# Side-chain substitutions in a minibinder against a fasciclin domain-containing protein

The target is a fasciclin domain-containing protein from Actinomycetes.

Target sequence: MTARKDGSARATETGPDAGAGRAPAVPVGIESVTVAASNNPLLTTLAAAVSGGFNPEVDLAEALDRAEYTVFAPVDSAFAALDPATLEVLRTDSATLMTILTYHAVPGRIAPEAIDGVLGTAEGSDVAVARSGDRITVNNATVIGGGVETANATVYLIDRVLIPPTVNRA

Starting binder sequence: SAKEEIKFLKRFYEKYKDLLKKNGVDTDEIDRKIEKYLNSPEPEAELLRAYYLYFKIKKAVKELQ

Here is the predicted structure of the unmutated complex.
Amino acid sequence: MTARKDGSARATETGPDAGAGRAPAVPVGIESVTVAASNNPLLTTLAAAVSGGFNPEVDLAEALDRAEYTVFAPVDSAFAALDPATLEVLRTDSATLMTILTYHAVPGRIAPEAIDGVLGTAEGSDVAVARSGDRITVNNATVIGGGVETANATVYLIDRVLIPPTVNRA
Amino acid sequence: SAKEEIKFLKRFYEKYKDLLKKNGVDTDEIDRKIEKYLNSPEPEAELLRAYYLYFKIKKAVKELQ
Repeated sequence: MTARKDGSARATETGPDAGAGRAPAVPVGIESVTVAASNNPLLTTLAAAVSGGFNPEVDLAEALDRAEYTVFAPVDSAFAALDPATLEVLRTDSATLMTILTYHAVPGRIAPEAIDGVLGTAEGSDVAVARSGDRITVNNATVIGGGVETANATVYLIDRVLIPPTVNRA
Repeated sequence: SAKEEIKFLKRFYEKYKDLLKKNGVDTDEIDRKIEKYLNSPEPEAELLRAYYLYFKIKKAVKELQ
């Protein structure tokens, strides 16, 4: 029993217990990345896009929640800034939507003090993170908030949708 | 488990591998990716890549049938 100096909560009923099985990585009471996105009023478009709400053939929610990621999350205004032809492709071309969405996820969690340089995405192409003073960019997008921790991912809010080099924008 | 899901991807792909190969899909590349994911020390970390690959294979098979 740990001494209580501040009226602390109950002793670690779930904490250091390395029980019979694998030690779980998911902390109790912290929401997964897809739940966190669905609860964020700036991310309504991204939340719909990853969960079949934008295109029913594209549902990444389970895959995104089951491992550790660094997620570059375009805010709703970033999606609104896409030209109408590109927005239509996202709704009607499930292969292109899937390619774009997987370009926003980097395997593993990268903390704000460490995020820099060329990162390999789940799509397979790289993104380039650059730091200039307080400004952090990912390709042509600016990080406008972030280091938001979820149960399984570190999320960086960005002001533009990242378009992989494998997608034809012309 | 993650490994079992990747084995499911492999079984689905193997069923259609000859169809894909005849139609110009780089099945050597797909073979290599699946083995990389199965042999990963952390299969959960490969799940999004594996799901993306499975999605592409499913779409290709559907279009060829």

All structures and effects on binding described here are computed rather than measured, and they may be mistaken.

## 1. Phe55Ile

With Phe55Ile, in the binder's third helix, the design ranks higher than the start. Phenylalanine lies against target Glu57, Val58, Ser94 and Met98, whereas the smaller isoleucine keeps only Ser94 and Met98. Nearby, binder Tyr51 leaves target Ala63 and gains a hydrogen bond to the backbone of target Glu57. Binder Lys59 trades a hydrogen bond to target Ser94 for a salt bridge with Asp93. These adjustments may explain the gain, and the substitution is carried forward.

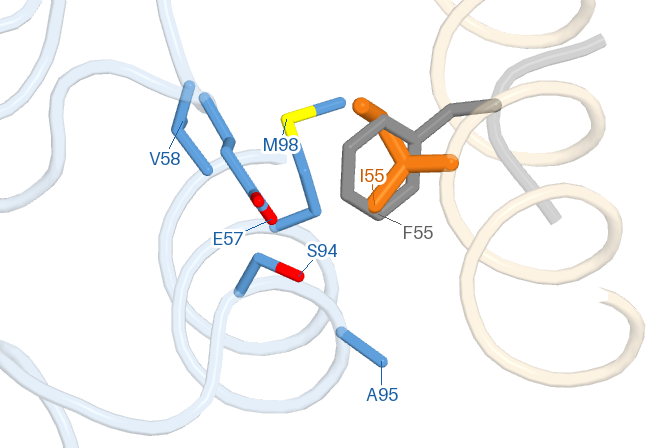
Phe55Ile beside target Glu57, Val58, Ser94 and Met98, with the old side chain gray, the new one orange and target residues blue. The close-ups each come from a single predicted structure, whose polar contacts are dashed; the text follows the consensus of the predictions, so the two can differ.

## 2. Tyr51Lys + Lys59Trp + Lys62His

Tyr51Lys + Lys59Trp + Lys62His leaves the ranking about level with the best design so far. Binder Lys51 meets target Ala63 but gives up tyrosine's backbone hydrogen bonds and broader packing. Binder Trp59 exchanges the salt bridge to target Asp93 for contact with Ala95, and binder His62 finds no lasting partner. A new salt bridge between binder Lys58 and target Glu57 may help offset the losses. The substitutions are not kept.

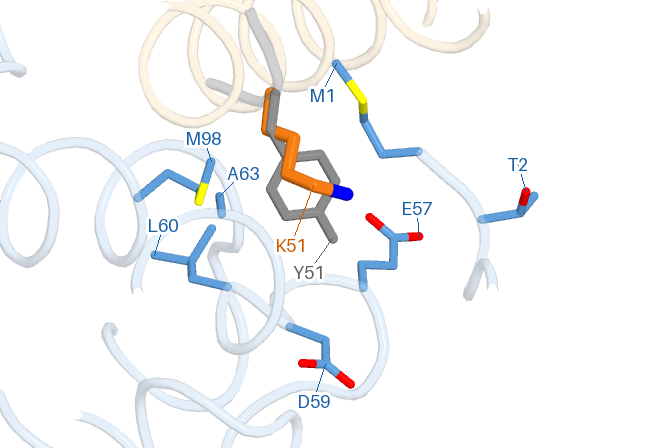
Tyr51Lys among target Glu57, Asp59, Leu60, Ala63 and Met98.

## 3. Glu5Arg + Tyr51Trp + Tyr52Trp

After Glu5Arg + Tyr51Trp + Tyr52Trp, the modelled interface deteriorates sharply, and no reliable bound arrangement emerges. Binder Glu5, in the first helix, forms a salt bridge with target Arg66, which an arginine could repel. Binder Tyr52 rests against target Met98, Thr99, Thr102 and Glu123, where tryptophan may be too bulky. This step cannot apportion the loss, and all three substitutions are dropped.

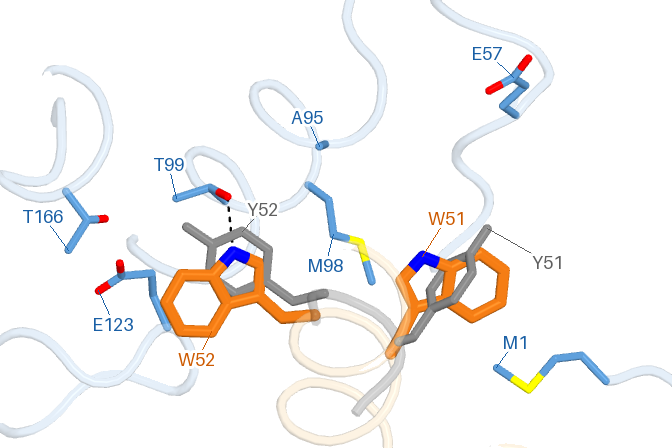
Tyr52Trp and Tyr51Trp near target Glu57, Met98, Thr99 and Glu123.

## 4. Glu5Asp + Ala45Leu + Leu47Trp

The variant Glu5Asp + Ala45Leu + Leu47Trp ranks far lower and is set aside. In the best design so far, binder Ala45 grazes target Ala67 and Tyr69, while binder Leu47 leans on target Ala63 and Arg66. Enlarging either could crowd the surface, and the shorter acid at position 5 might not reach Arg66. The variant's placement is too uncertain to test these ideas.

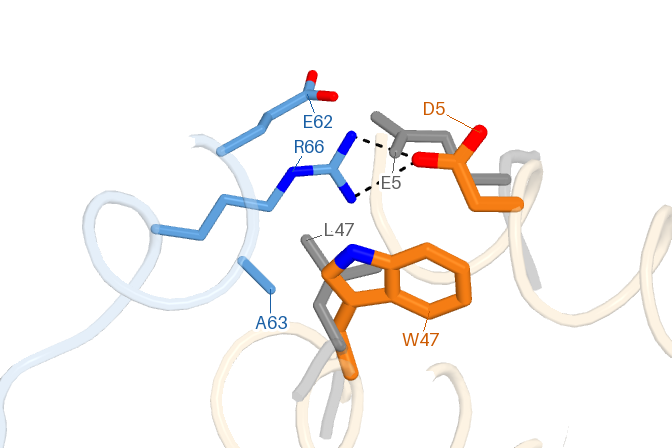
Glu5Asp and Leu47Trp with target Glu62, Ala63 and Arg66.

## 5. Ala2Asp + Tyr52Ile + Ile55Met

Ala2Asp + Tyr52Ile + Ile55Met ranks much lower, with no dependable model of the complex, and is discarded. Binder positions 52 and 55 both contact target Met98, so this step reshapes adjoining parts of one patch. Isoleucine branches close to the backbone and may fit poorly at 52. Effects from methionine at 55, or from an acid at position 2 near target Arg66, cannot be excluded.

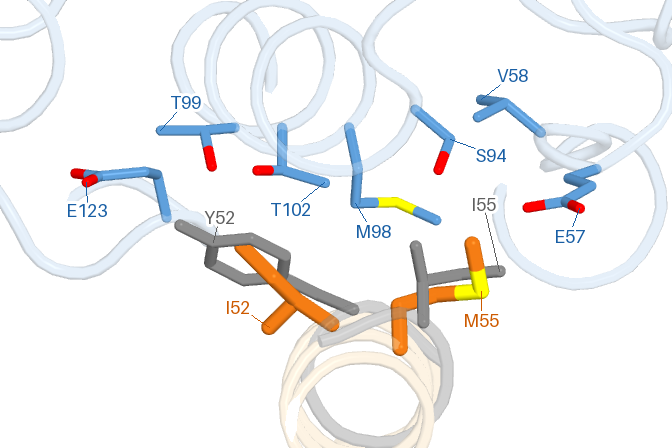
Tyr52Ile and Ile55Met beside target Ser94, Met98, Thr99 and Thr102.

## 6. Ala45Leu

With Ala45Leu alone, the modelled interface deteriorates severely, and the binder can no longer be placed with confidence. Alanine's light contact with target Ala67 and Tyr69 probably marks a tight space with little room beyond a methyl group. This substitution would suffice to explain step 4, although that does not clear its companions there. Alanine stays.

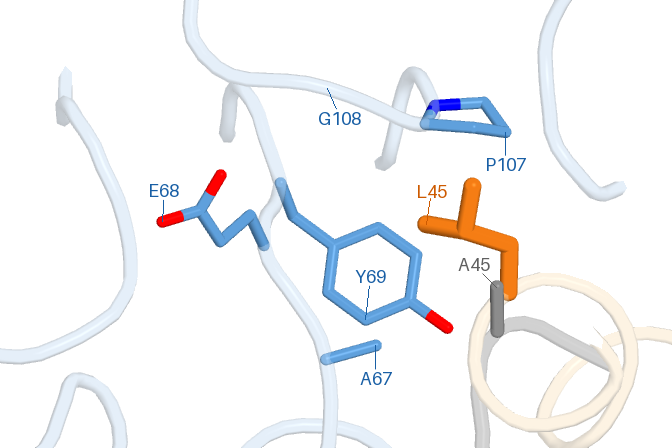
Ala45Leu facing target Ala67, Glu68, Tyr69 and Pro107.

## 7. Glu44Asp + Glu46Tyr

Under Glu44Asp + Glu46Tyr, the modelled interface improves. Binder Glu44 already lies against target Arg66; aspartate, shorter by one methylene, keeps that contact and adds a salt bridge. Its carboxylate may sit at a better distance from the positive guanidinium group. Binder position 46 has no persistent target contact before or after, so aspartate is the likelier contributor, though it is not tested alone. Both substitutions are carried forward.

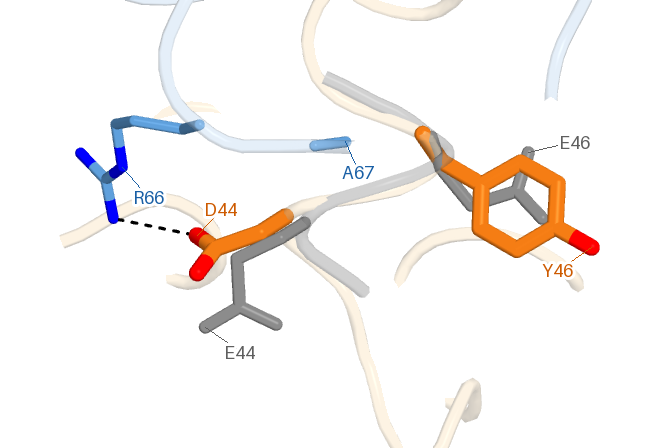
Glu44Asp and Glu46Tyr shown with target Arg66 and Ala67.

## 8. Ala45Asp + Leu47Pro

The pair Ala45Asp + Leu47Pro ranks far below the best design so far and yields no trustworthy complex. Aspartate brings bulk and charge to the apparently confined position 45. Proline replaces a leucine that contacts target Ala63 and Arg66 and, lacking a backbone amide hydrogen, may distort the binder's third helix. Either could account for the loss, and neither is retained.

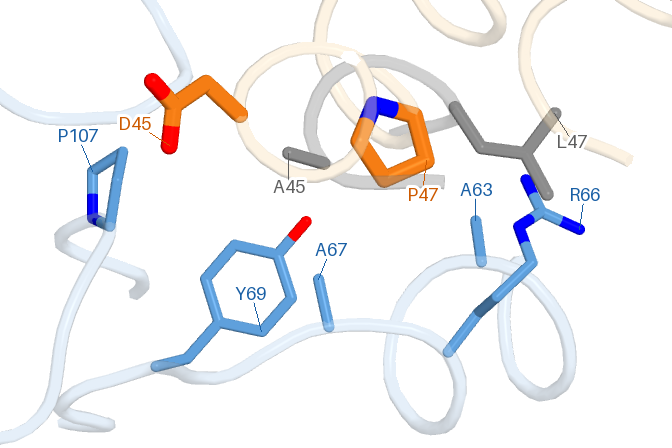
Leu47Pro and Ala45Asp near target Ala63, Arg66, Ala67 and Tyr69.

## 9. Leu48Lys + Ile55Val

Leu48Lys + Ile55Val makes the modelled interface deteriorate greatly, leaving the binding geometry unresolved. Binder Leu48 nestles among target Leu60, Ala63, Tyr69, Thr102 and Ala122, a largely nonpolar pocket where burying lysine's charge would probably be costly. Valine also offers less surface than isoleucine to target Ser94, Ala95 and Met98. The pair is dropped.

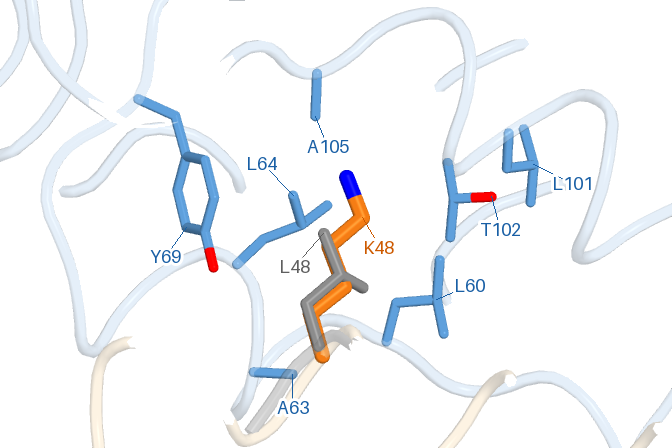
Leu48Lys, with the variant laid onto the earlier design's pose, among target Leu60, Ala63, Tyr69 and Thr102.

## 10. Asp44Tyr + Ile55Leu

With Asp44Tyr + Ile55Leu, the design ranks far lower and is not pursued. Neutral tyrosine cannot reproduce aspartate's salt bridge to target Arg66, and leucine presents a different shape to target Met98. Earlier designs manage without that bridge, so ring bulk or the change at 55 probably matters too. The new contacts are too uncertain to interpret.

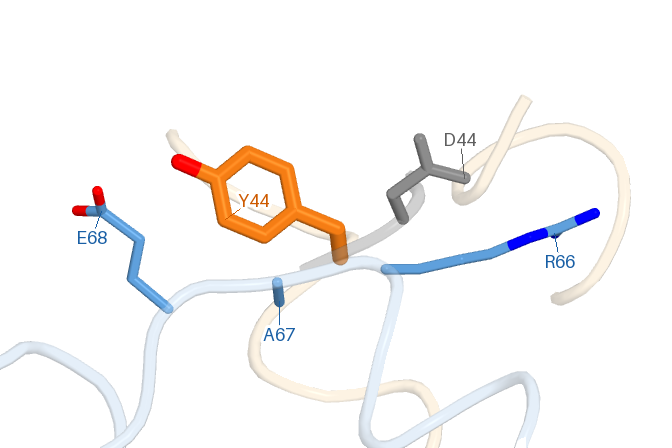
Asp44Tyr next to target Arg66, Ala67 and Glu68.

## 11. Asp28Ser + Tyr52Leu + Ile55Phe

Asp28Ser + Tyr52Leu + Ile55Phe ranks higher and becomes the best design so far. Binder Leu52 retains tyrosine's contacts with target Met98, Thr99, Thr102 and Glu123, but loses the hydrogen bond to Thr99. The restored binder Phe55 reaches target loop residues Glu57 and Val58 as well as helical Ser94, Ala95 and Met98. Binder Tyr51 returns to target Ala63, releasing Met98 and the Glu57 backbone. Ser28, in the binder's second helix, has no regular target partner.

Since isoleucine is preferred in step 1, phenylalanine may be easier to accommodate beside a smaller residue at 52, but this step does not separate their contributions.

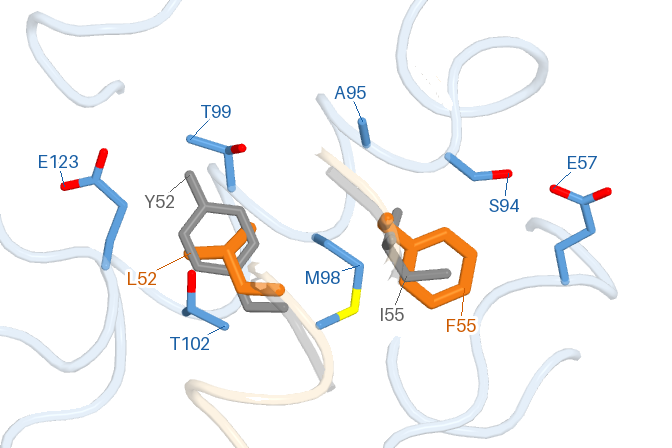
Tyr52Leu and Ile55Phe against target Glu57, Ser94, Met98, Thr99 and Thr102.

## 12. Asp44Trp + Leu47Ser + Tyr51Trp

Following Asp44Trp + Leu47Ser + Tyr51Trp, the modelled interface deteriorates. Binder Trp44 touches target Glu13 and Arg66 without a salt bridge, binder Ser47 hydrogen-bonds to Arg66, and binder Trp51 only skims the surface. The whole binder shifts, and its Leu48 loses target Thr102. The new contacts apparently fail to repay the lost charge pairing and disturbed packing, and the variant is rejected.

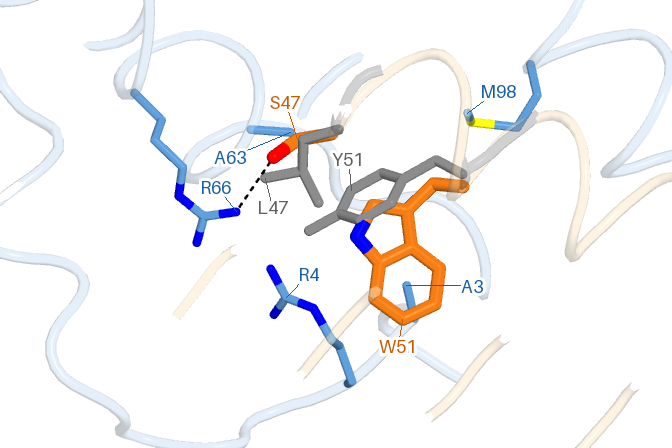
Tyr51Trp and Leu47Ser, with the old binder laid onto the new pose, near target Arg4, Ala63, Arg66 and Met98.

## 13. Leu52Tyr

The single reversal Leu52Tyr ranks lower. Tyrosine contacts the same target residues as leucine and regains the hydrogen bond to target Thr99. The comparison isolates position 52: in this background leucine is preferred even without that bond. The contacts do not show why, though a compact aliphatic group may fit the target helix more comfortably. Leucine is retained.

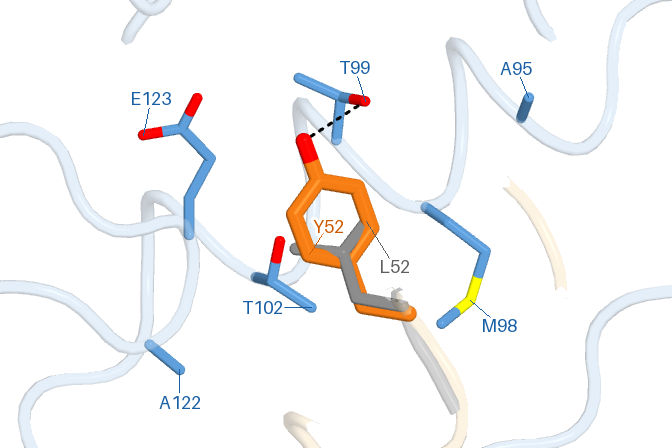
Leu52Tyr, with the old binder laid onto the new pose, beside target Met98, Thr99, Thr102 and Glu123.

## 14. Leu47Phe + Leu48Phe

Leu47Phe + Leu48Phe brings a steep deterioration of the modelled interface, with no convincing docked position. Both side chains remain hydrophobic, which points to size or shape as the difficulty. A rigid ring may overfill the pocket by target Tyr69 and Thr102 at position 48, or crowd target Ala63 and Arg66 at position 47. Both leucines stay.

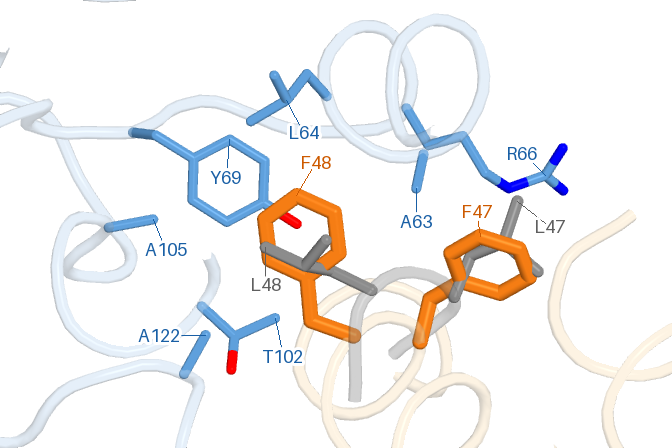
Leu48Phe and Leu47Phe among target Ala63, Arg66, Tyr69, Thr102 and Ala122.

## 15. Leu52Ile + Lys56Met + Lys58His

Combining Leu52Ile + Lys56Met + Lys58His ranks the design far lower and leaves its placement in doubt. Histidine, usually neutral, is unlikely to sustain binder Lys58's salt bridge with target Glu57, while binder Lys56 has only marginal contact with target Ala95 and Thr99 to lose. Isoleucine at 52 also accompanies the loss in step 5, suggesting that branching matters, although neither step isolates it. Nothing is carried forward.

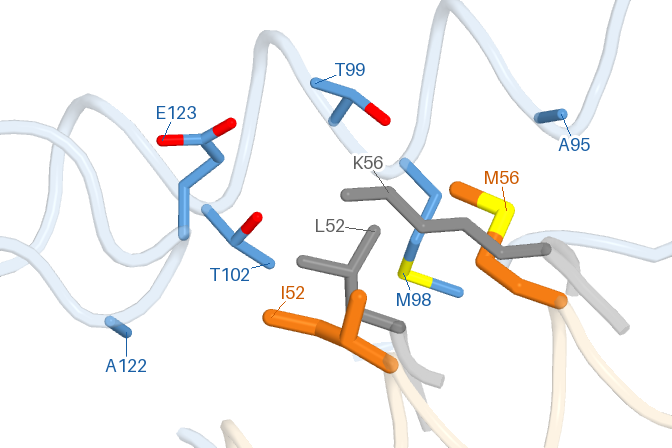
Leu52Ile and Lys56Met with target Ala95, Met98, Thr99 and Thr102.

## 16. Ala2Val + Leu48Tyr

Ala2Val + Leu48Tyr ranks much lower, gives no credible bound structure and is discarded. Binder Ala2 merely brushes target Arg66, whereas binder Leu48 is surrounded by target residues, so tyrosine is the stronger suspect. Together with steps 9 and 14, this suggests a pocket that suits neither charge nor aromatic bulk, though each test includes another substitution.

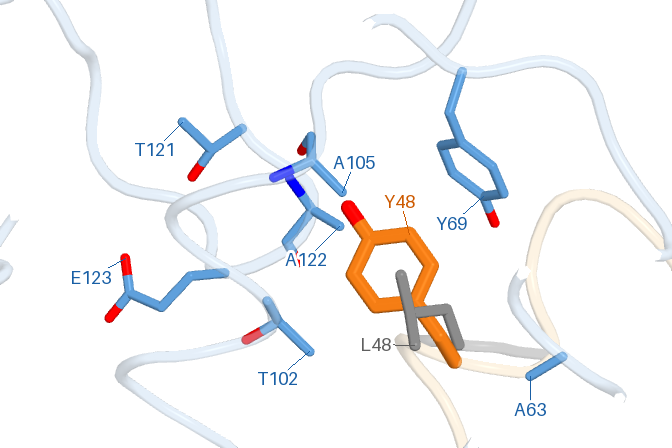
Leu48Tyr, with the variant laid onto the earlier design's pose, near target Ala63, Tyr69, Thr102 and Ala122.

## 17. Tyr51Ile

Tyr51Ile leaves the ranking essentially unchanged. Isoleucine contacts target Met98 in place of Leu60 and Ala63, and binder Leu47 loses touch with target Arg66. One set of nonpolar contacts seems able to stand in for another, consistent with the tolerance at position 51 in step 2. The best design so far keeps tyrosine.

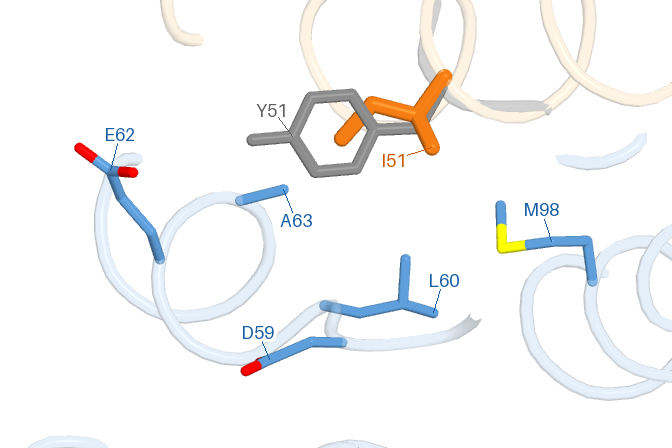
Tyr51Ile beside target Leu60, Ala63 and Met98.

## 18. Ala2His

With Ala2His, the modelled interface deteriorates. Alanine, near the start of the binder's first helix, scarcely reaches target Arg66, whereas histidine lies against target Glu62 and Arg66 and hydrogen-bonds to both. The added contacts do not explain the loss; possibly they fail to repay the cost of stripping water from charged groups. Alanine remains.

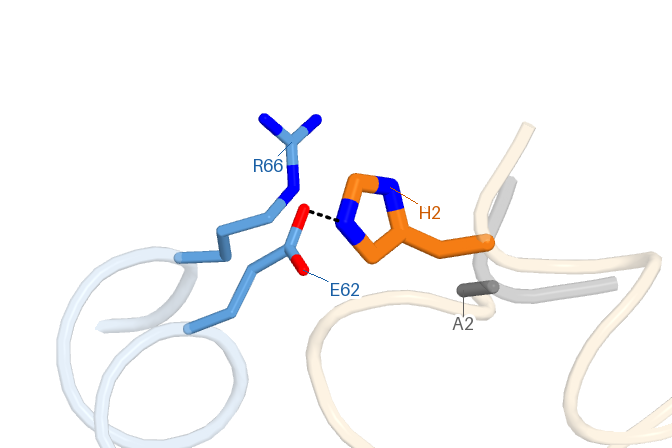
Ala2His alongside target Glu62 and Arg66.

## 19. Arg49Tyr

Arg49Tyr ranks on a par with the best design so far and is not adopted. Both side chains rest on Ala122 in a target loop. That contact appears to need no positive charge, since an aromatic ring serves about as well as arginine's long chain.

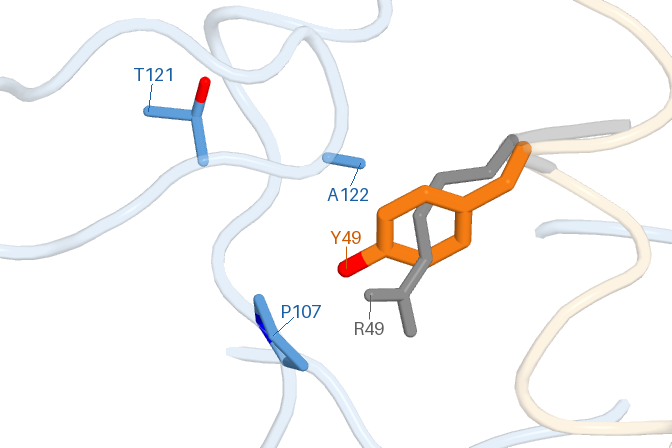
Arg49Tyr near target Pro107, Thr121 and Ala122.

## The final design and what the target favors

The best design overall comes from step 11. It ranks far higher than the start, and its interface is predicted with confidence. Its net substitutions are Asp28Ser + Glu44Asp + Glu46Tyr + Tyr52Leu, with position 55 back to phenylalanine.

Final binder sequence: SAKEEIKFLKRFYEKYKDLLKKNGVDTSEIDRKIEKYLNSPEPDAYLLRAYLLYFKIKKAVKELQ

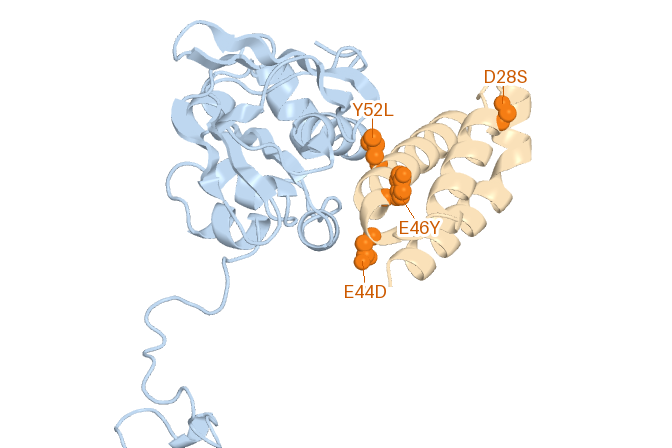
The whole final complex, with the target pale blue, the binder pale orange and side chains that differ from the start as orange spheres.

The predictions favor a binder whose third helix presents a closely fitted hydrophobic face. Binder Leu48 fills the pocket of target Leu60, Ala63, Tyr69, Thr102 and Ala122, and binder Leu47 covers target Ala63 and Arg66. At position 52, against target Met98, Thr99 and Thr102, leucine is preferred to tyrosine. Position 55 suits a substantial nonpolar side chain, isoleucine or phenylalanine, perhaps depending on its neighbors.

Complementary charges border this face in the model: binder Asp44, Lys58 and Lys59 pair with target Arg66, Glu57 and Asp93, respectively. Binder positions 49 and 51 accept some variation without gain.

The predictions favor keeping alanine at binder position 45 and argue against histidine at 2. Less directly, because the evidence comes from combined substitutions, they disfavor lysine or aromatic rings at 48, proline or large rings at 47, aromatics at 44, and isoleucine or tryptophan at 52. On this surface, fit appears to matter more to predicted binding than an extra hydrogen bond.